Nanobody mutations against a bacterial nucleoside 2-deoxyribosyltransferase

The nanobody covered a surface of helices and loops on nucleoside 2-deoxyribosyltransferase from a candidate-phyla bacterium, where lysines and acidic residues lay among aromatic rings and a valine.

Target sequence: MPTIAICSSADFYEQVNEIADQLTELGYTPIVPHTAKVMKESGDYEVSHYKTWFDNADNYNKKAELMTKHFKEIEKSDSILVVNEAKHGIPNYIGPNVLMEMAIAFYLGKPIYILNELPENSAFEEELKGFMPTVLGGQLEAIQ

Starting nanobody (VHH, 112 residues): EVQLVESGGGLVQAGGSLRLSCVASGIDISNDILAWYRQPPGNERDWVATIGDGSADYADSVKGRFTVSRDNAKNTLYLQMNSLEPEDTATYYCWDIDHIIWGQGTLVTVSS

All structures and effects on binding were computed, not measured. Numbering ran sequentially along each chain, without an antibody scheme. Each design was built on and compared with the baseline, the best sequence up to that point.

Design 1 carried I33M+D53I. I33 in CDR1 had rested against target K62, and D53 in CDR2 had only grazed target N59. For this variant, the predicted strength of binding stayed about the same, and the baseline was kept. The backbone of I53 hydrogen-bonded to target N59, but M33 made little contact, and binder I97 and D98 lost contacts with target Y50 and H34, respectively. Gains and losses may have cancelled.

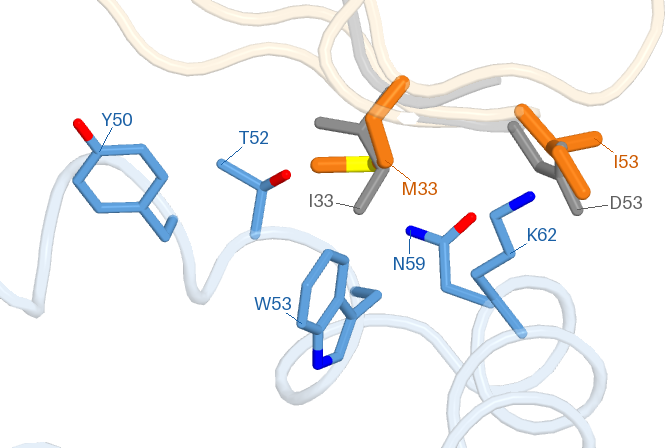
I33M+D53I near target T52, N59 and K62, with old side chains gray, new ones orange and target residues blue. Dashes in these pictures mark polar contacts in a single prediction; the description keeps to bonds found in a majority of the models.

Design 2 was I100T, in CDR3, where the isoleucine had lain against H34, V38 and E41 of a target helix. I100T made predicted binding weaker. Threonine only brushed those residues, probably being too small and polar to cover that face.

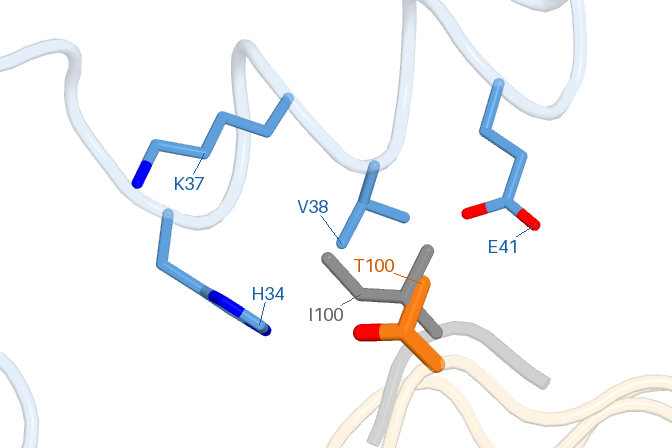
I100T beside target H34, K37, V38 and E41.

Design 3 combined G52L+G54A+I97P. The CDR2 glycines had scarcely reached the target, whereas I97 in CDR3 had touched target V38 and Y50 and hydrogen-bonded through its backbone to target H34. These CDR mutations greatly weakened predicted binding. No reliable placement of the binder emerged. Proline may have distorted CDR3, or the added bulk may have crowded CDR2, but the effects could not be separated.

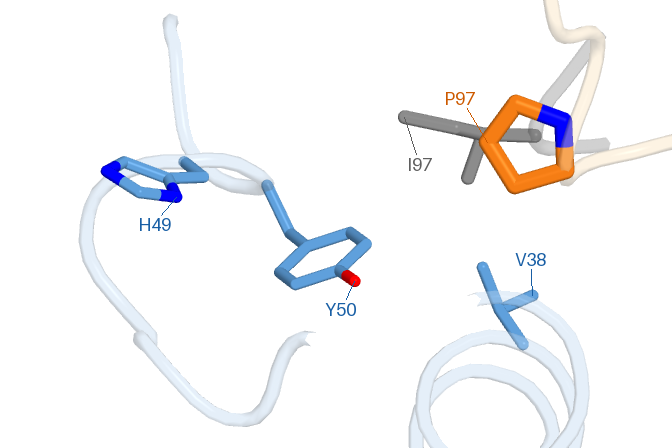
I97P laid onto the baseline pose, near target V38, H49 and Y50.

Design 4 was I33T+I97T+I100N. Binder I33 had contacted target K62, while I97 and I100 had both covered target V38. Introduced into the baseline, these mutations loosened modelled binding sharply. The pose was too uncertain to interpret, though replacing three isoleucines with polar residues plausibly removed too much nonpolar surface.

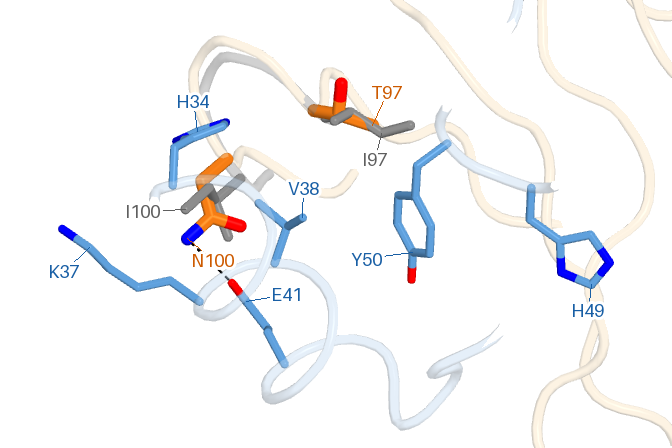
I97T and I100N with target H34, V38, E41 and Y50.

Design 5 was W95K, at a CDR3 tryptophan that had leaned on target V38 and E41. In silico, the variant's affinity declined relative to the baseline. Lysine hydrogen-bonded to the backbone of target V38 but formed no salt bridge with target E41. The new bond apparently did not repay the lost packing.

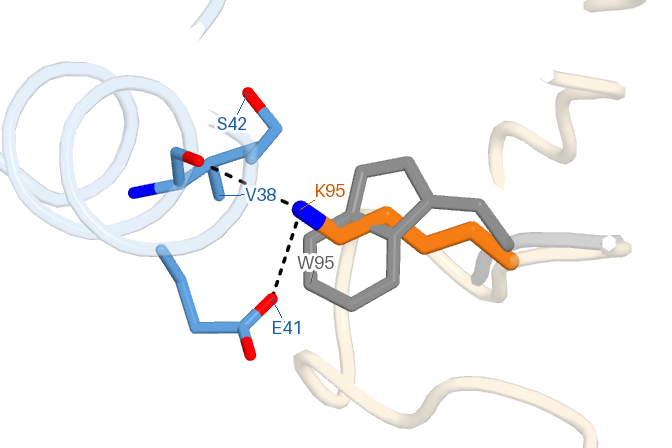
W95K beside target V38, E41 and S42.

Design 6 paired I97F+D98N in CDR3. I97 had sat against target V38 and Y50, D98 had formed a salt bridge with target K62, and both backbones had bonded to target H34. The variant behaved as a poorer binder in the prediction. Without a dependable pose, contacts could not show whether the rigid ring, the lost charge or both were responsible.

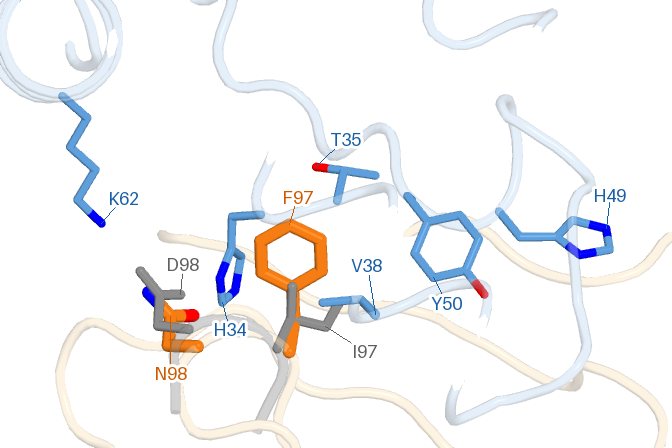
I97F+D98N among target H34, V38, Y50 and K62.

Design 7 carried I33Q+S55G+I97M. I33 had touched target K62, S55 in CDR2 had hydrogen-bonded to target T52 and N59, and I97 had covered target V38 and Y50. For this variant, the predicted strength of binding grew, and it became the baseline. Q33 stayed against target K62 and added a hydrogen bond to the backbone of target Y50. M97 preserved the isoleucine's contacts, while G55 gave up the serine's bonds. Glutamine's polar tip or methionine's flexibility may have helped, but neither was tested alone.

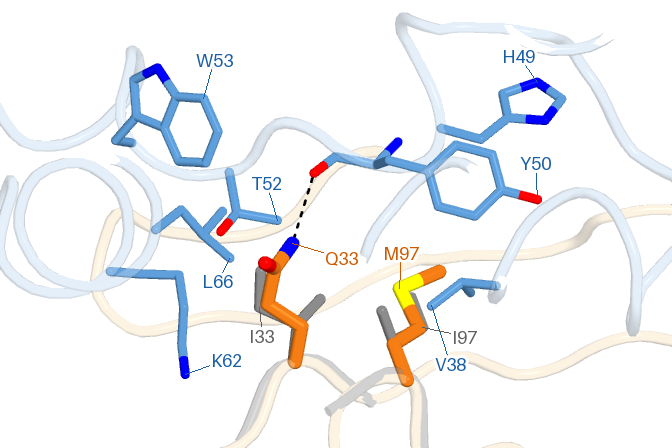
I33Q and I97M with target V38, Y50 and K62.

Design 8 was W95M. In the new baseline, the tryptophan had lain across target V38, E41 and S42. W95M made predicted binding stronger and was carried forward. Methionine covered the same residues, and binder framework W102 gained packing and a hydrogen bond with target E41. A slimmer side chain probably let W102 settle in while supplying the nonpolar contact that lysine had lacked.

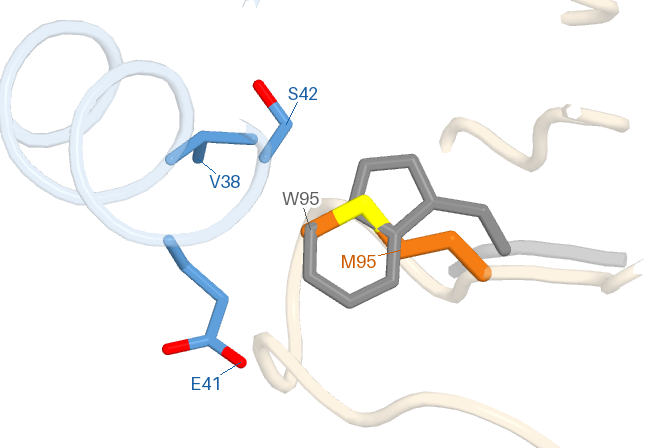
W95M beside target V38, E41 and S42.

Design 9 was G52R, at a glycine that had only skimmed target T52. This CDR2 mutation weakened predicted binding to the target. Arginine lay against target K62, which lost its contacts with binder N31 and Q33. A long cation beside a lysine likely brought both crowding and repulsion.

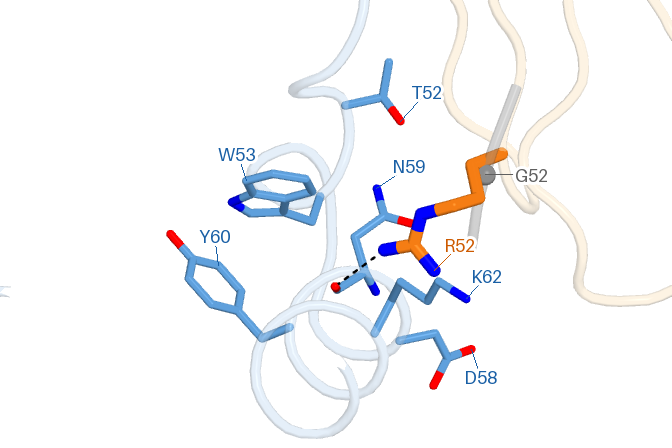
G52R near target T52, N59 and K62.

Design 10 paired T50V+G52N in CDR2. T50 had hydrogen-bonded to the backbone of target H49 and rested on target T52, which G52 hardly reached. Built into the baseline, the pair tightened predicted binding and was kept. N52 hydrogen-bonded to the backbone of target T52, and binder V50, N52 and D57 gathered around target F54. Binder Y37 gained a bond to target Y50, while Q33 left target K62 and moved its hydrogen bond to the backbone of target K51. Covering the phenylalanine ring while securing its loop was a plausible reason, though neither mutation could claim sole credit.

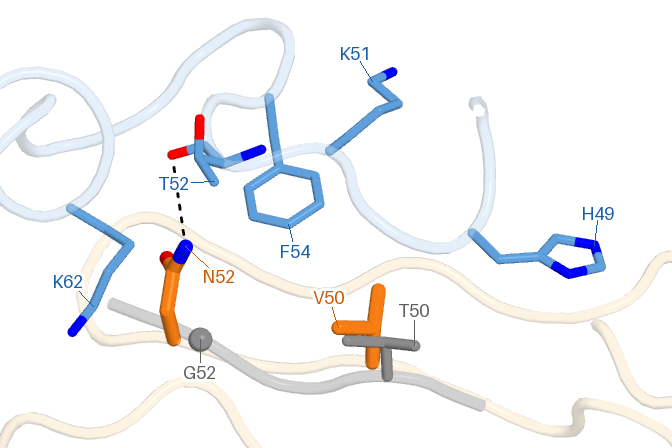
T50V+G52N with target H49, K51, T52 and F54.

Design 11 was D32S, at a CDR1 aspartate in only glancing contact with target K62. In silico, its affinity was on par with the baseline, and the mutation was not adopted. Serine made the same faint contact, suggesting that this charge contributed little.

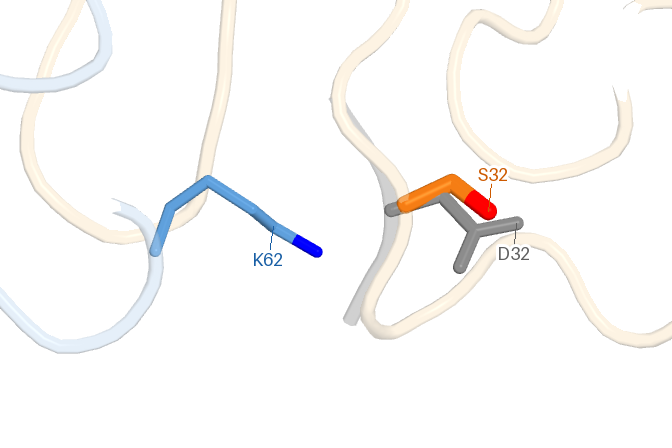
D32S near target K62.

Design 12 was I100H. The isoleucine had spanned target H34, K37, V38 and E41. The variant was predicted to behave as a severely compromised binder. Histidine packed against and hydrogen-bonded to target E41 but left the rest of that patch, and binder W102 lost its own bond to the glutamate. As with threonine, a more polar residue seemed unable to replace broad aliphatic contact.

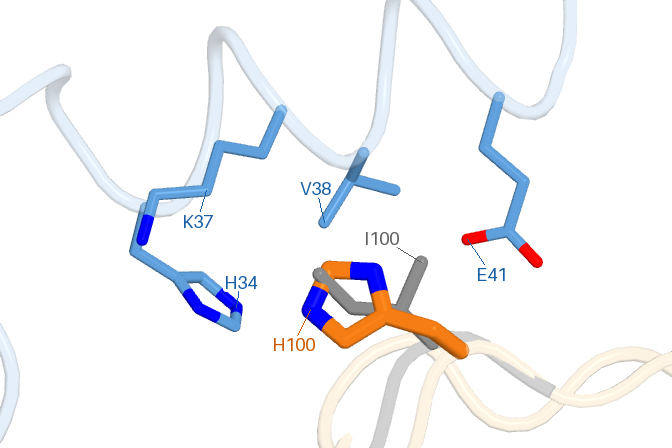
I100H beside target H34, K37, V38 and E41.

Design 13 combined G54R+M95W+D98W. G54 had grazed the target loop around A57, M95 had covered target V38, E41 and S42, and D98 had paired with target K62. For this variant, the predicted strength of binding shrank greatly. R54 found no steady partner, and W95 no longer packed against target S42. W98 lay against target K62, E65 and L66, with a backbone bond to target H34, but the salt bridge was gone. Binder Y37, V50 and N52 also lost contacts with target Y50, F54 and T52, respectively. Reversing W95M and removing the charge probably both contributed.

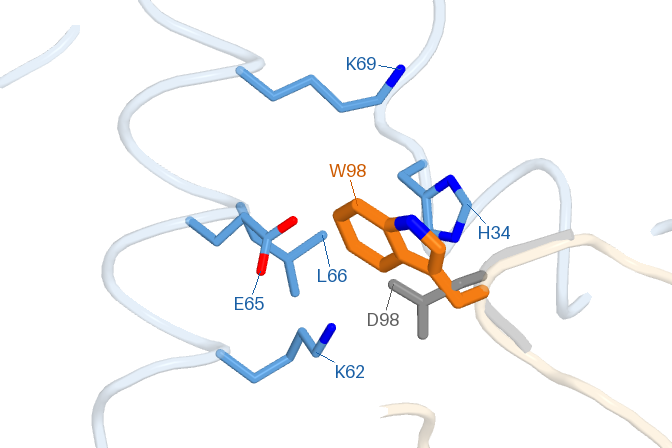
D98W among target H34, K62, E65 and L66.

Design 14 was D98N alone. The aspartate had bridged to target K62 while lying close to the like-charged target E65. D98N made predicted binding weaker. Asparagine merely brushed target H34, and binder Y37, V50 and N52 lost the same contacts as in design 13. Since the side chain's size hardly changed, the salt bridge appeared to outweigh any repulsion and may have steadied the wider interface.

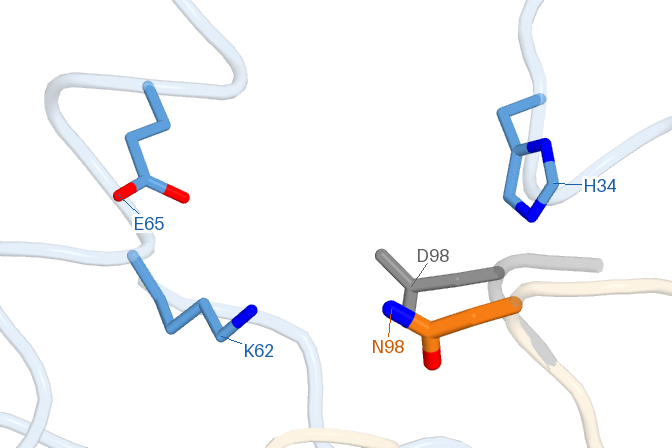
D98N near target H34, K62 and E65.

Design 15 was N52L. The asparagine had bonded to the backbone of target T52 and rested against target F54. This CDR2 mutation greatly weakened predicted binding. The pose shifted, L52 met target N59 and K62 instead, and binder Q33, V50 and D53 lost contacts along the target loop. Leucine is similar in size but has no side-chain hydrogen-bonding group, suggesting that the amide had helped hold the binder in register.

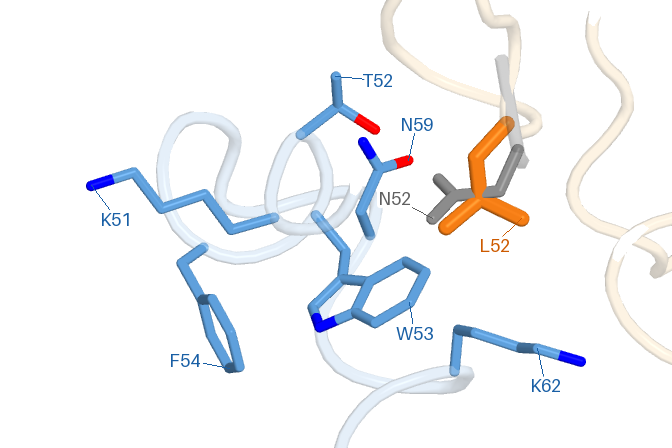
N52L with target T52, F54, N59 and K62.

The best overall was design 10, carrying I33Q+T50V+G52N+S55G+W95M+I97M. It was predicted to bind far better than the starting nanobody, with a confidently modelled interface.

Final sequence: EVQLVESGGGLVQAGGSLRLSCVASGIDISNDQLAWYRQPPGNERDWVAVINDGGADYADSVKGRFTVSRDNAKNTLYLQMNSLEPEDTATYYCMDMDHIIWGQGTLVTVSS

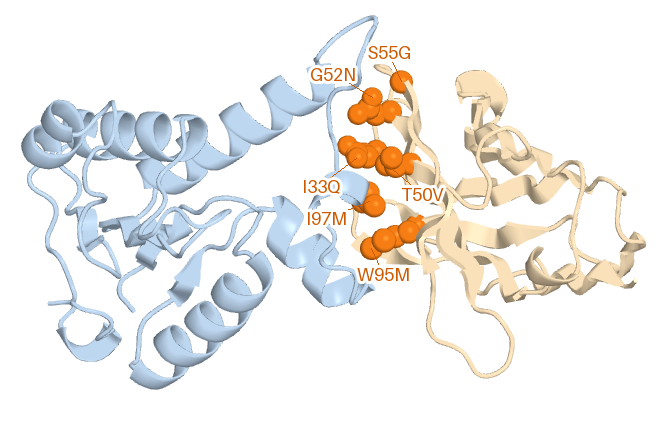
The final complex, with the target pale blue, the binder pale orange and side chains that differ from the start as orange spheres.

On the target helix from H34 to S42, the predictions favored nonpolar CDR3 side chains: methionine at 95, isoleucine at 100 and methionine at 97, where isoleucine made the same contacts. Binder W102 supported them at target E41. A negative charge at binder 98 was favored opposite target K62, which also bonded to the backbone of binder N31. Along the target loop, the preferred combination was glutamine at binder 33 and asparagine at 52 bonding to the target backbone, with valine at 50 and D57 against target F54. Framework Y37 and W47, never varied, contacted target D44, H49 and Y50.

The predictions disfavored lysine or a return to tryptophan at binder 95, polar residues at 100, loss of the charge at 98, and arginine or leucine at 52. Proline, threonine and phenylalanine at 97 appeared only in losing combinations, so the case against each was less certain. On the target helix, a new hydrogen bond did not make up for lost nonpolar packing.